The target is a flavodoxin-like domain-containing protein from Companilactobacillus.

Target sequence: MKTMILYYSWSGTTAQAANLMQKVTDGDLVELKVANGTFSDNINETSDLAKKQRELDDLPTLMNKIPDLKGYDLILIGGPVWSGLVSTPVRSLLEQISEFKGTVIPFYTSVGSDQNYEDDFKKFGGKLKIEKGLRMTSYSSEKEEASKLKNWFNSYKE

Starting binder sequence: GEMEAKKMFKQVMKLLEKNGLKEFVEMFEKSKSDDEFIEVLYEAKAQAEKDLKKDPDNEDIKIIIFEIGHILEAIAMGEIEEPAKLKEMV

Predicted starting complex, target first:
């Protein structure tokens, strides 16, 4: 199963999850980059900027070219949970890949307020073939987390 | 939420001390404002990332980095209004 992993990480926590996902799936790994200045160096401004982006439908420009998805069976899309919703860079990605015909699975990192994430992801995913996502909110050990991911990935291939 | 962030911070403090990063425990304890606390979060995370490069299999350091990132994200999203209070009542 040819797998692509696309992710956005603001704090680096989603990047840790995505790197572990890559080790387990042997997928291609691509980090989504936003333009400098999309978010402030002032941490306290991040939520307001993201809210304006959603409300004004002015989503961040992704600075990297999304690879040709032809030939991939599965795309894993990683991001942080922002205000219970899909992060704005991941929303930008979903708009760019609307023609993809394979399976899309979200994985997401949060501190526990994430029960609406998958519904929001499906809303913005439109016609994409989106299957049940994976919640990655804890990190007790790399070995333990990798074992959970491997069991999940093997069960999906059925 | 804020209770989960307090538990994460308590764990971060224990792991910092265990892994030779006690200077950051002292810096957190000495911080007096939310801005100072946030700066120590960034500094501790940056040093933990350097340490991980030297010892890539250190699970405690991986946990420190992961949980500080979660705390920073919760602060950024307004889920923690007074970050410096995370050190209280642990």

Nothing here was measured experimentally; all structures and effects on binding are computational predictions.

## Trial 1: E73→D

On helix 4 of the starting binder, E73 lay against target W10 and P80 and hydrogen-bonded to target S11 and W82. The substitution E73→D was predicted to impair binding severely. Aspartate kept only the bond to S11, suggesting that the same charge on a shorter side chain could not reach the other partners. The starting design remained the current lead.

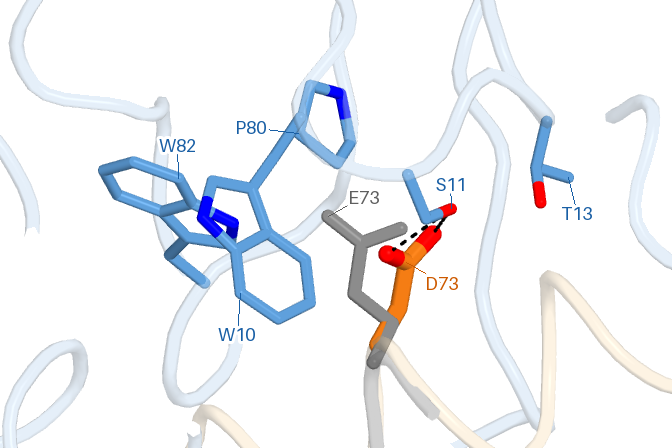
E73→D near target W10, S11, P80 and W82, with the old side chain gray, the new one orange and target residues blue. These views use one predicted model apiece and draw its polar contacts as dashes; the description keeps to bonds found in a majority of the models.

## Trial 2: G69→R, A74→E, A76→N

Three small residues on helix 4 were enlarged. The backbone of G69 had bonded to target S11, A74 had touched target V111, and A76 had nestled against target W10, I43 and T46 while bonding through its backbone to S47. Predicted binding was far weaker, and the variant was dropped. It could not be placed reliably on the target. Crowding is plausible, although no single substitution can be blamed.

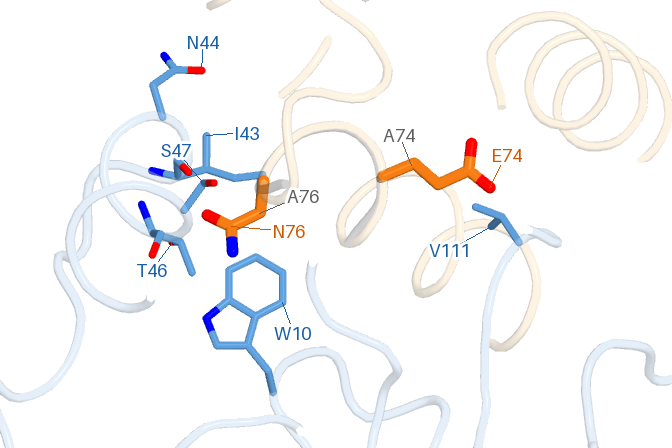
A76→N and A74→E, overlaid on the earlier pose beside target W10, I43, T46 and V111.

## Trial 3: K45→E, G69→M, I75→L

Binder K45, on helix 3, and G69 both hydrogen-bonded to target S11, while binder I75 rested on target I43. With all three replaced, the binder was predicted to bind much more weakly, leaving the current lead in place. No dependable binding geometry emerged. Bulk at position 69 or the reversed charge at 45 may have disturbed the fit around S11.

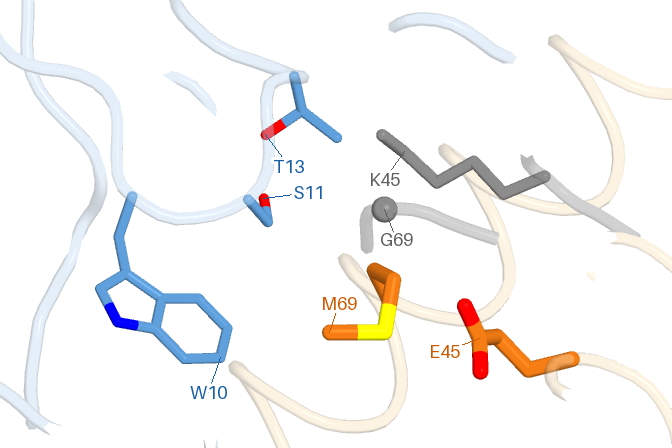
G69→M and K45→E near target W10, S11 and T13.

## Trial 4: G69→A

This substitution added just a methyl group to the glycine whose backbone bonded to target S11. Predicted binding was essentially unchanged, and glycine was retained. Alanine preserved the bond and added packing against S11, while backbone bonds to target T13 and Q16 were lost nearby. There appeared to be room for a methyl, but no net benefit.

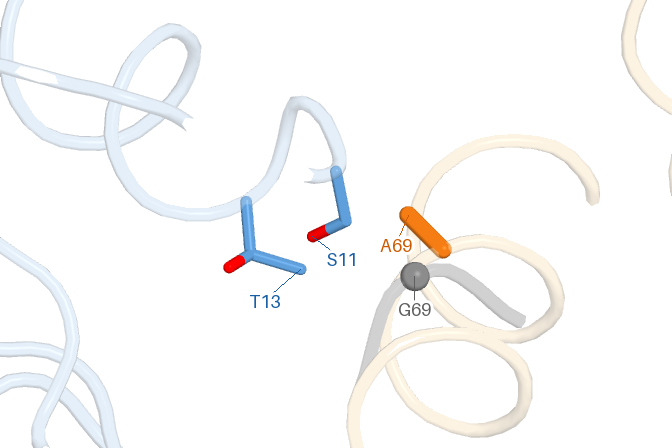
G69→A beside target S11 and T13.

## Trial 5: E73→K

Lysine reversed the charge of the glutamate that bonded to target S11 and W82. The change was predicted to impair binding greatly and was discarded. No reliable complex was obtained, but a lysine side chain cannot accept hydrogen bonds. Together with the aspartate result, this suggested that the site favored an acceptor with glutamate's reach.

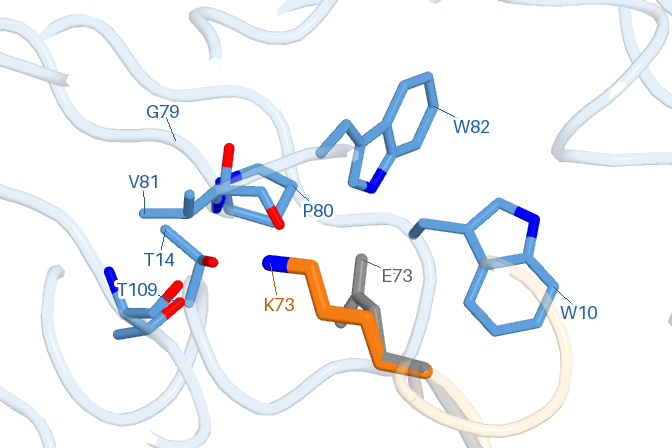
E73→K, superimposed on the earlier pose near target W10, P80 and W82.

## Trial 6: I38→G, I65→T, A76→I

Binder I38, on helix 3, touched target I43; binder I65 touched target Q16; and binder A76 sat against target W10, I43 and T46. The combination was predicted to bind more weakly and was not kept. G38 made no lasting contact, T65 hydrogen-bonded to Q16, and I76 retained alanine's neighbors. Binder L72 also lost contact with I43, so thinner hydrophobic cover on that target residue may have contributed.

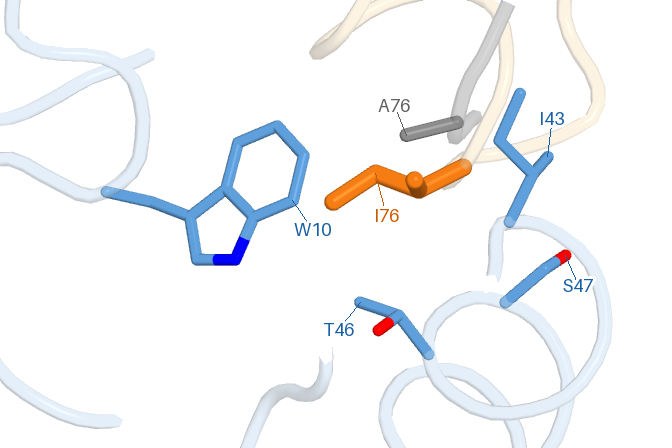
A76→I among target W10, I43, T46 and S47.

## Trial 7: M8→I

M8 reached from binder helix 1 to target V111. Isoleucine in its place was predicted to improve binding, and this variant became the current lead. I8 kept the V111 contact and also met target Y139. Its branched, less flexible side chain may have settled more readily against these loops.

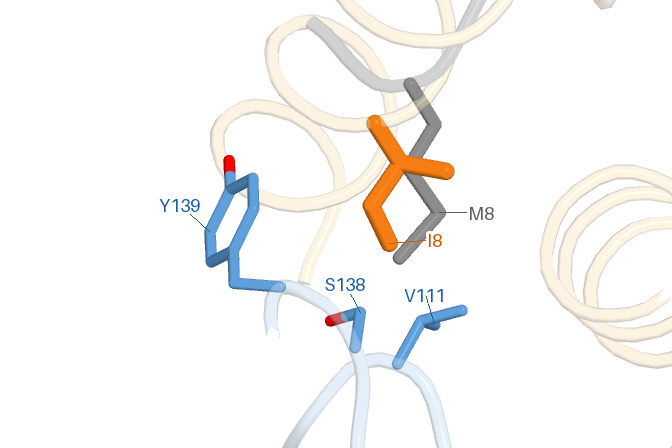
M8→I near target V111, S138 and Y139.

## Trial 8: F66→Y, G69→D, A76→R

Along binder helix 4, F66 lay against target T13 and Q16, G69 bonded to target S11, and A76 faced target W10, I43 and T46. Predicted binding was far weaker after these substitutions, which were abandoned. The variant's position on the target was too uncertain to assign contacts. As in trial 2, larger polar groups at positions 69 and 76 may have prevented close approach.

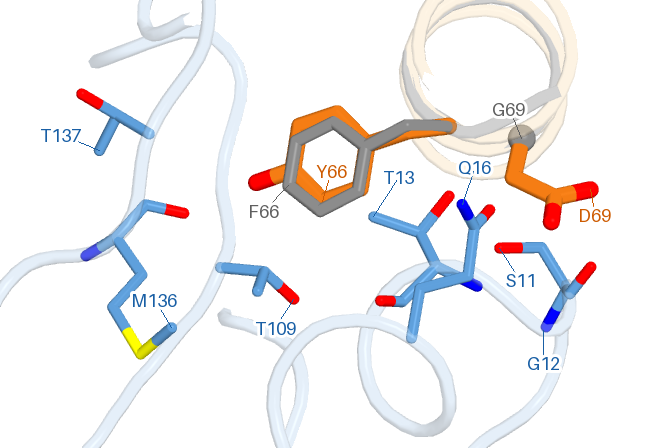
F66→Y and G69→D, overlaid on the earlier pose near target S11, T13 and Q16.

## Trial 9: K45→Q, E73→D, E79→R

Binder K45 and E73 both bonded to target S11, whereas E79, in a binder loop, only grazed target S83 and V111. Replacing them was predicted to impair binding sharply, so the current lead stood. No trustworthy arrangement of the complex was found. E73→D had been very damaging alone and might have sufficed here; the other effects could not be separated.

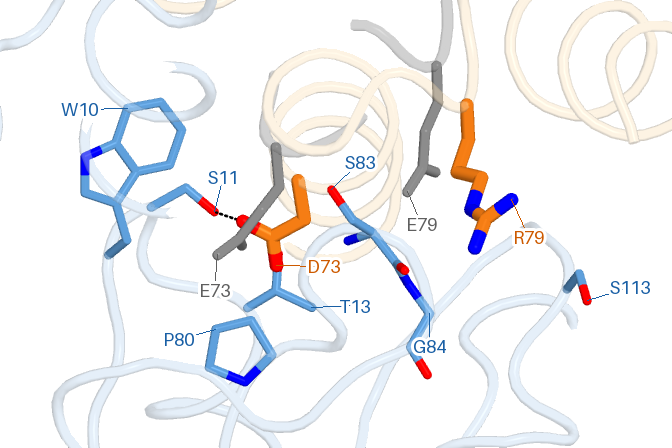
E73→D and E79→R near target W10, S11, P80 and S83.

## Trial 10: H70→L

H70, on binder helix 4, touched target T13, S110, V111 and T137 and hydrogen-bonded to the S110 backbone. The leucine variant was predicted to bind more tightly, and H70→L joined M8→I in the current lead. L70 gave up the S110 bond, kept its backbone bond to T13, and fitted against target T13, T109, S110 and S138. Binder Q11 also gained a bond to the target Y139 backbone. Nonpolar fit apparently mattered more here than histidine's hydrogen bond.

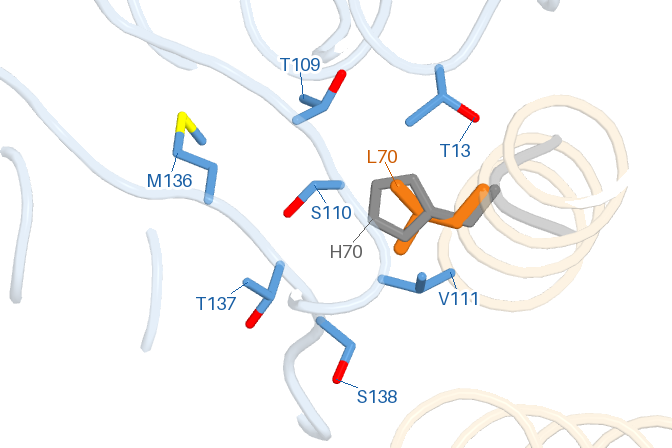
H70→L among target T13, T109, S110 and S138.

## Trial 11: I65→S

Binder I65 leaned on target Q16. Exchanging it for serine left predicted binding about the same, and isoleucine stayed. S65 hydrogen-bonded to Q16, so a polar interaction probably compensated for the lost packing.

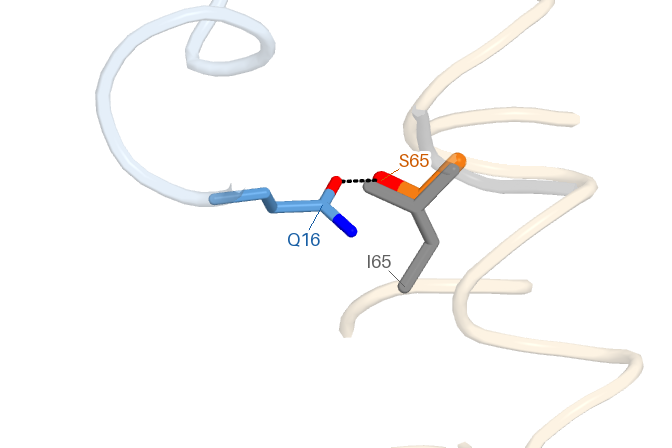
I65→S beside target Q16.

## Trial 12: E4→R, I38→L, E59→R

Binder E4 scarcely reached target V111, and binder I38 touched target I43. Binder E59 lay against the like-charged target E142 and bonded to the backbone of target K143. Together the substitutions were predicted to impair binding, and none was carried forward. R4 met V111 and bonded to the target T137 backbone, L38 still touched I43, and R59 shifted to target S141. Losses elsewhere, at target S138 and Y139, may have outweighed the new contacts.

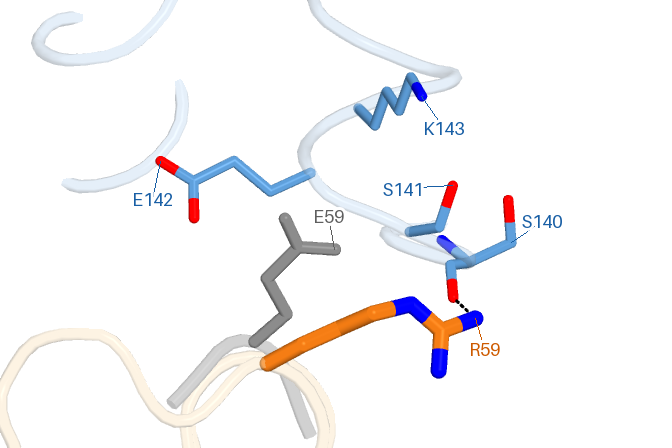
E59→R near target S140, S141, E142 and K143.

## Trial 13: L72→S

In the current lead, L72 on helix 4 only brushed target W10 and I43. With serine there, predicted binding was much weaker, so leucine was kept. S72 brushed the same residues, and these direct contacts did not explain the loss. Interactions with target S11, S138 and Y139 disappeared elsewhere, hinting that leucine helped support or position the helix.

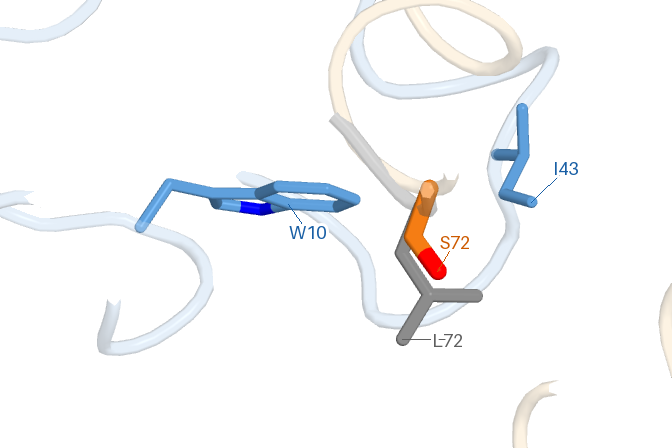
L72→S near target W10 and I43.

## Trial 14: F66→L

Binder F66 contacted target T13, Q16, T109 and Y139. The leucine variant was predicted to bind more weakly and was set aside. L66 kept most of these neighbors and added target S138, but lost T109 and the backbone bond to Q16. The broad aromatic ring probably filled this space better.

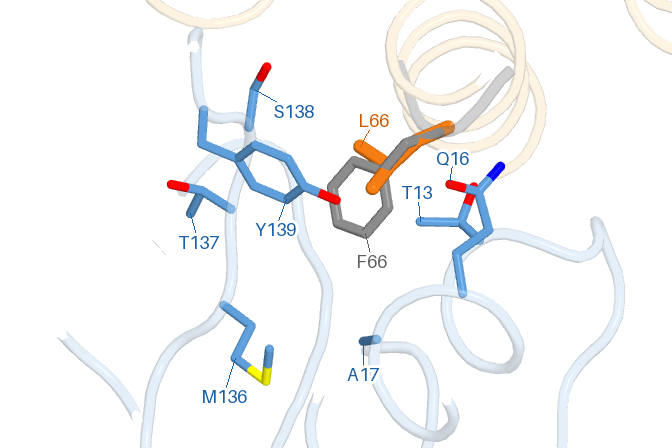
F66→L among target T13, Q16, S138 and Y139.

## Trial 15: Q11→K, E29→K, E67→D

Q11, on binder helix 1, bonded to the target Y139 backbone; E29, on helix 2, had no persistent target contact; and E67, on helix 4, touched target S138. Predicted binding was stronger, and all three substitutions entered the current lead. K11 preserved the Y139 bond, and both K11 and D67 hydrogen-bonded to S138. This polar network was a likely contributor, although no substitution was tested alone.

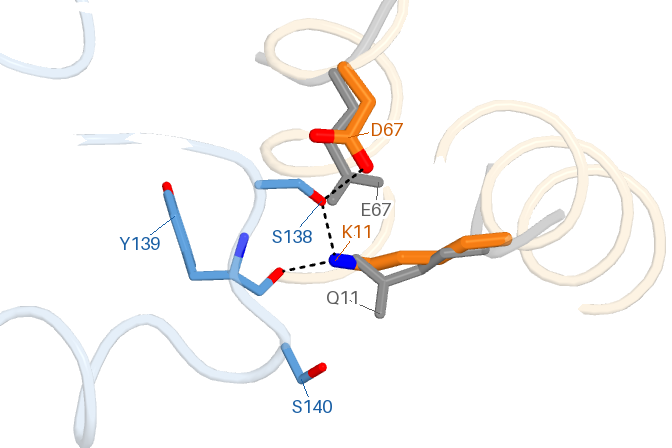
Q11→K and E67→D near target S138, Y139 and S140.

## What the predictions favor

The best design overall carried M8→I, Q11→K, E29→K, E67→D and H70→L, and was predicted to bind far more tightly than the starting binder.

Final binder sequence: GEMEAKKIFKKVMKLLEKNGLKEFVEMFKKSKSDDEFIEVLYEAKAQAEKDLKKDPDNEDIKIIIFDIGLILEAIAMGEIEEPAKLKEMV

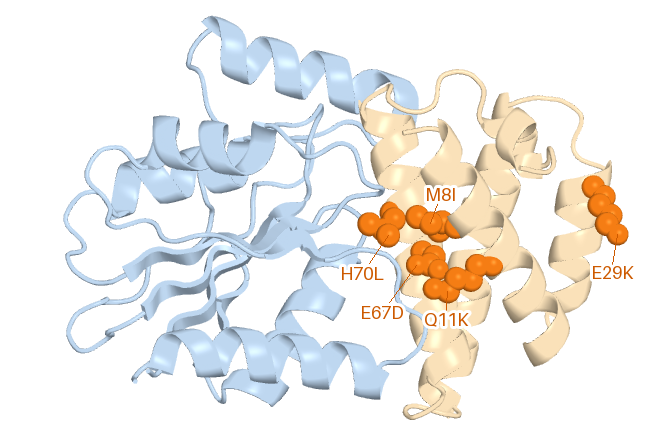
The final complex, with the target pale blue, the binder pale orange and side chains that differ from the start as orange spheres.

The predictions favor an interface carried by binder helix 4, with phenylalanine at 66 against target T13 and Q16, leucine at 70 against target T109 and S110, and glutamate at 73 reaching target S11 and W82. Leucine at 72 matters despite its modest contact. Isoleucine is favored at binder position 8, beside target V111, while position 65 accepts either packing or hydrogen bonding to Q16. With less certainty, since the evidence comes from combined substitutions, the predictions also favor binder K11 and D67 around target S138 and a hydrophobic residue at 38 against target I43.

They argue against shortening binder E73 or reversing its charge, replacing the F66 ring with leucine, and making position 72 small and polar. Binder positions 69, 74 and 76 appear safest kept small: every variant with something larger than alanine there had weaker predicted binding, though each also carried other changes.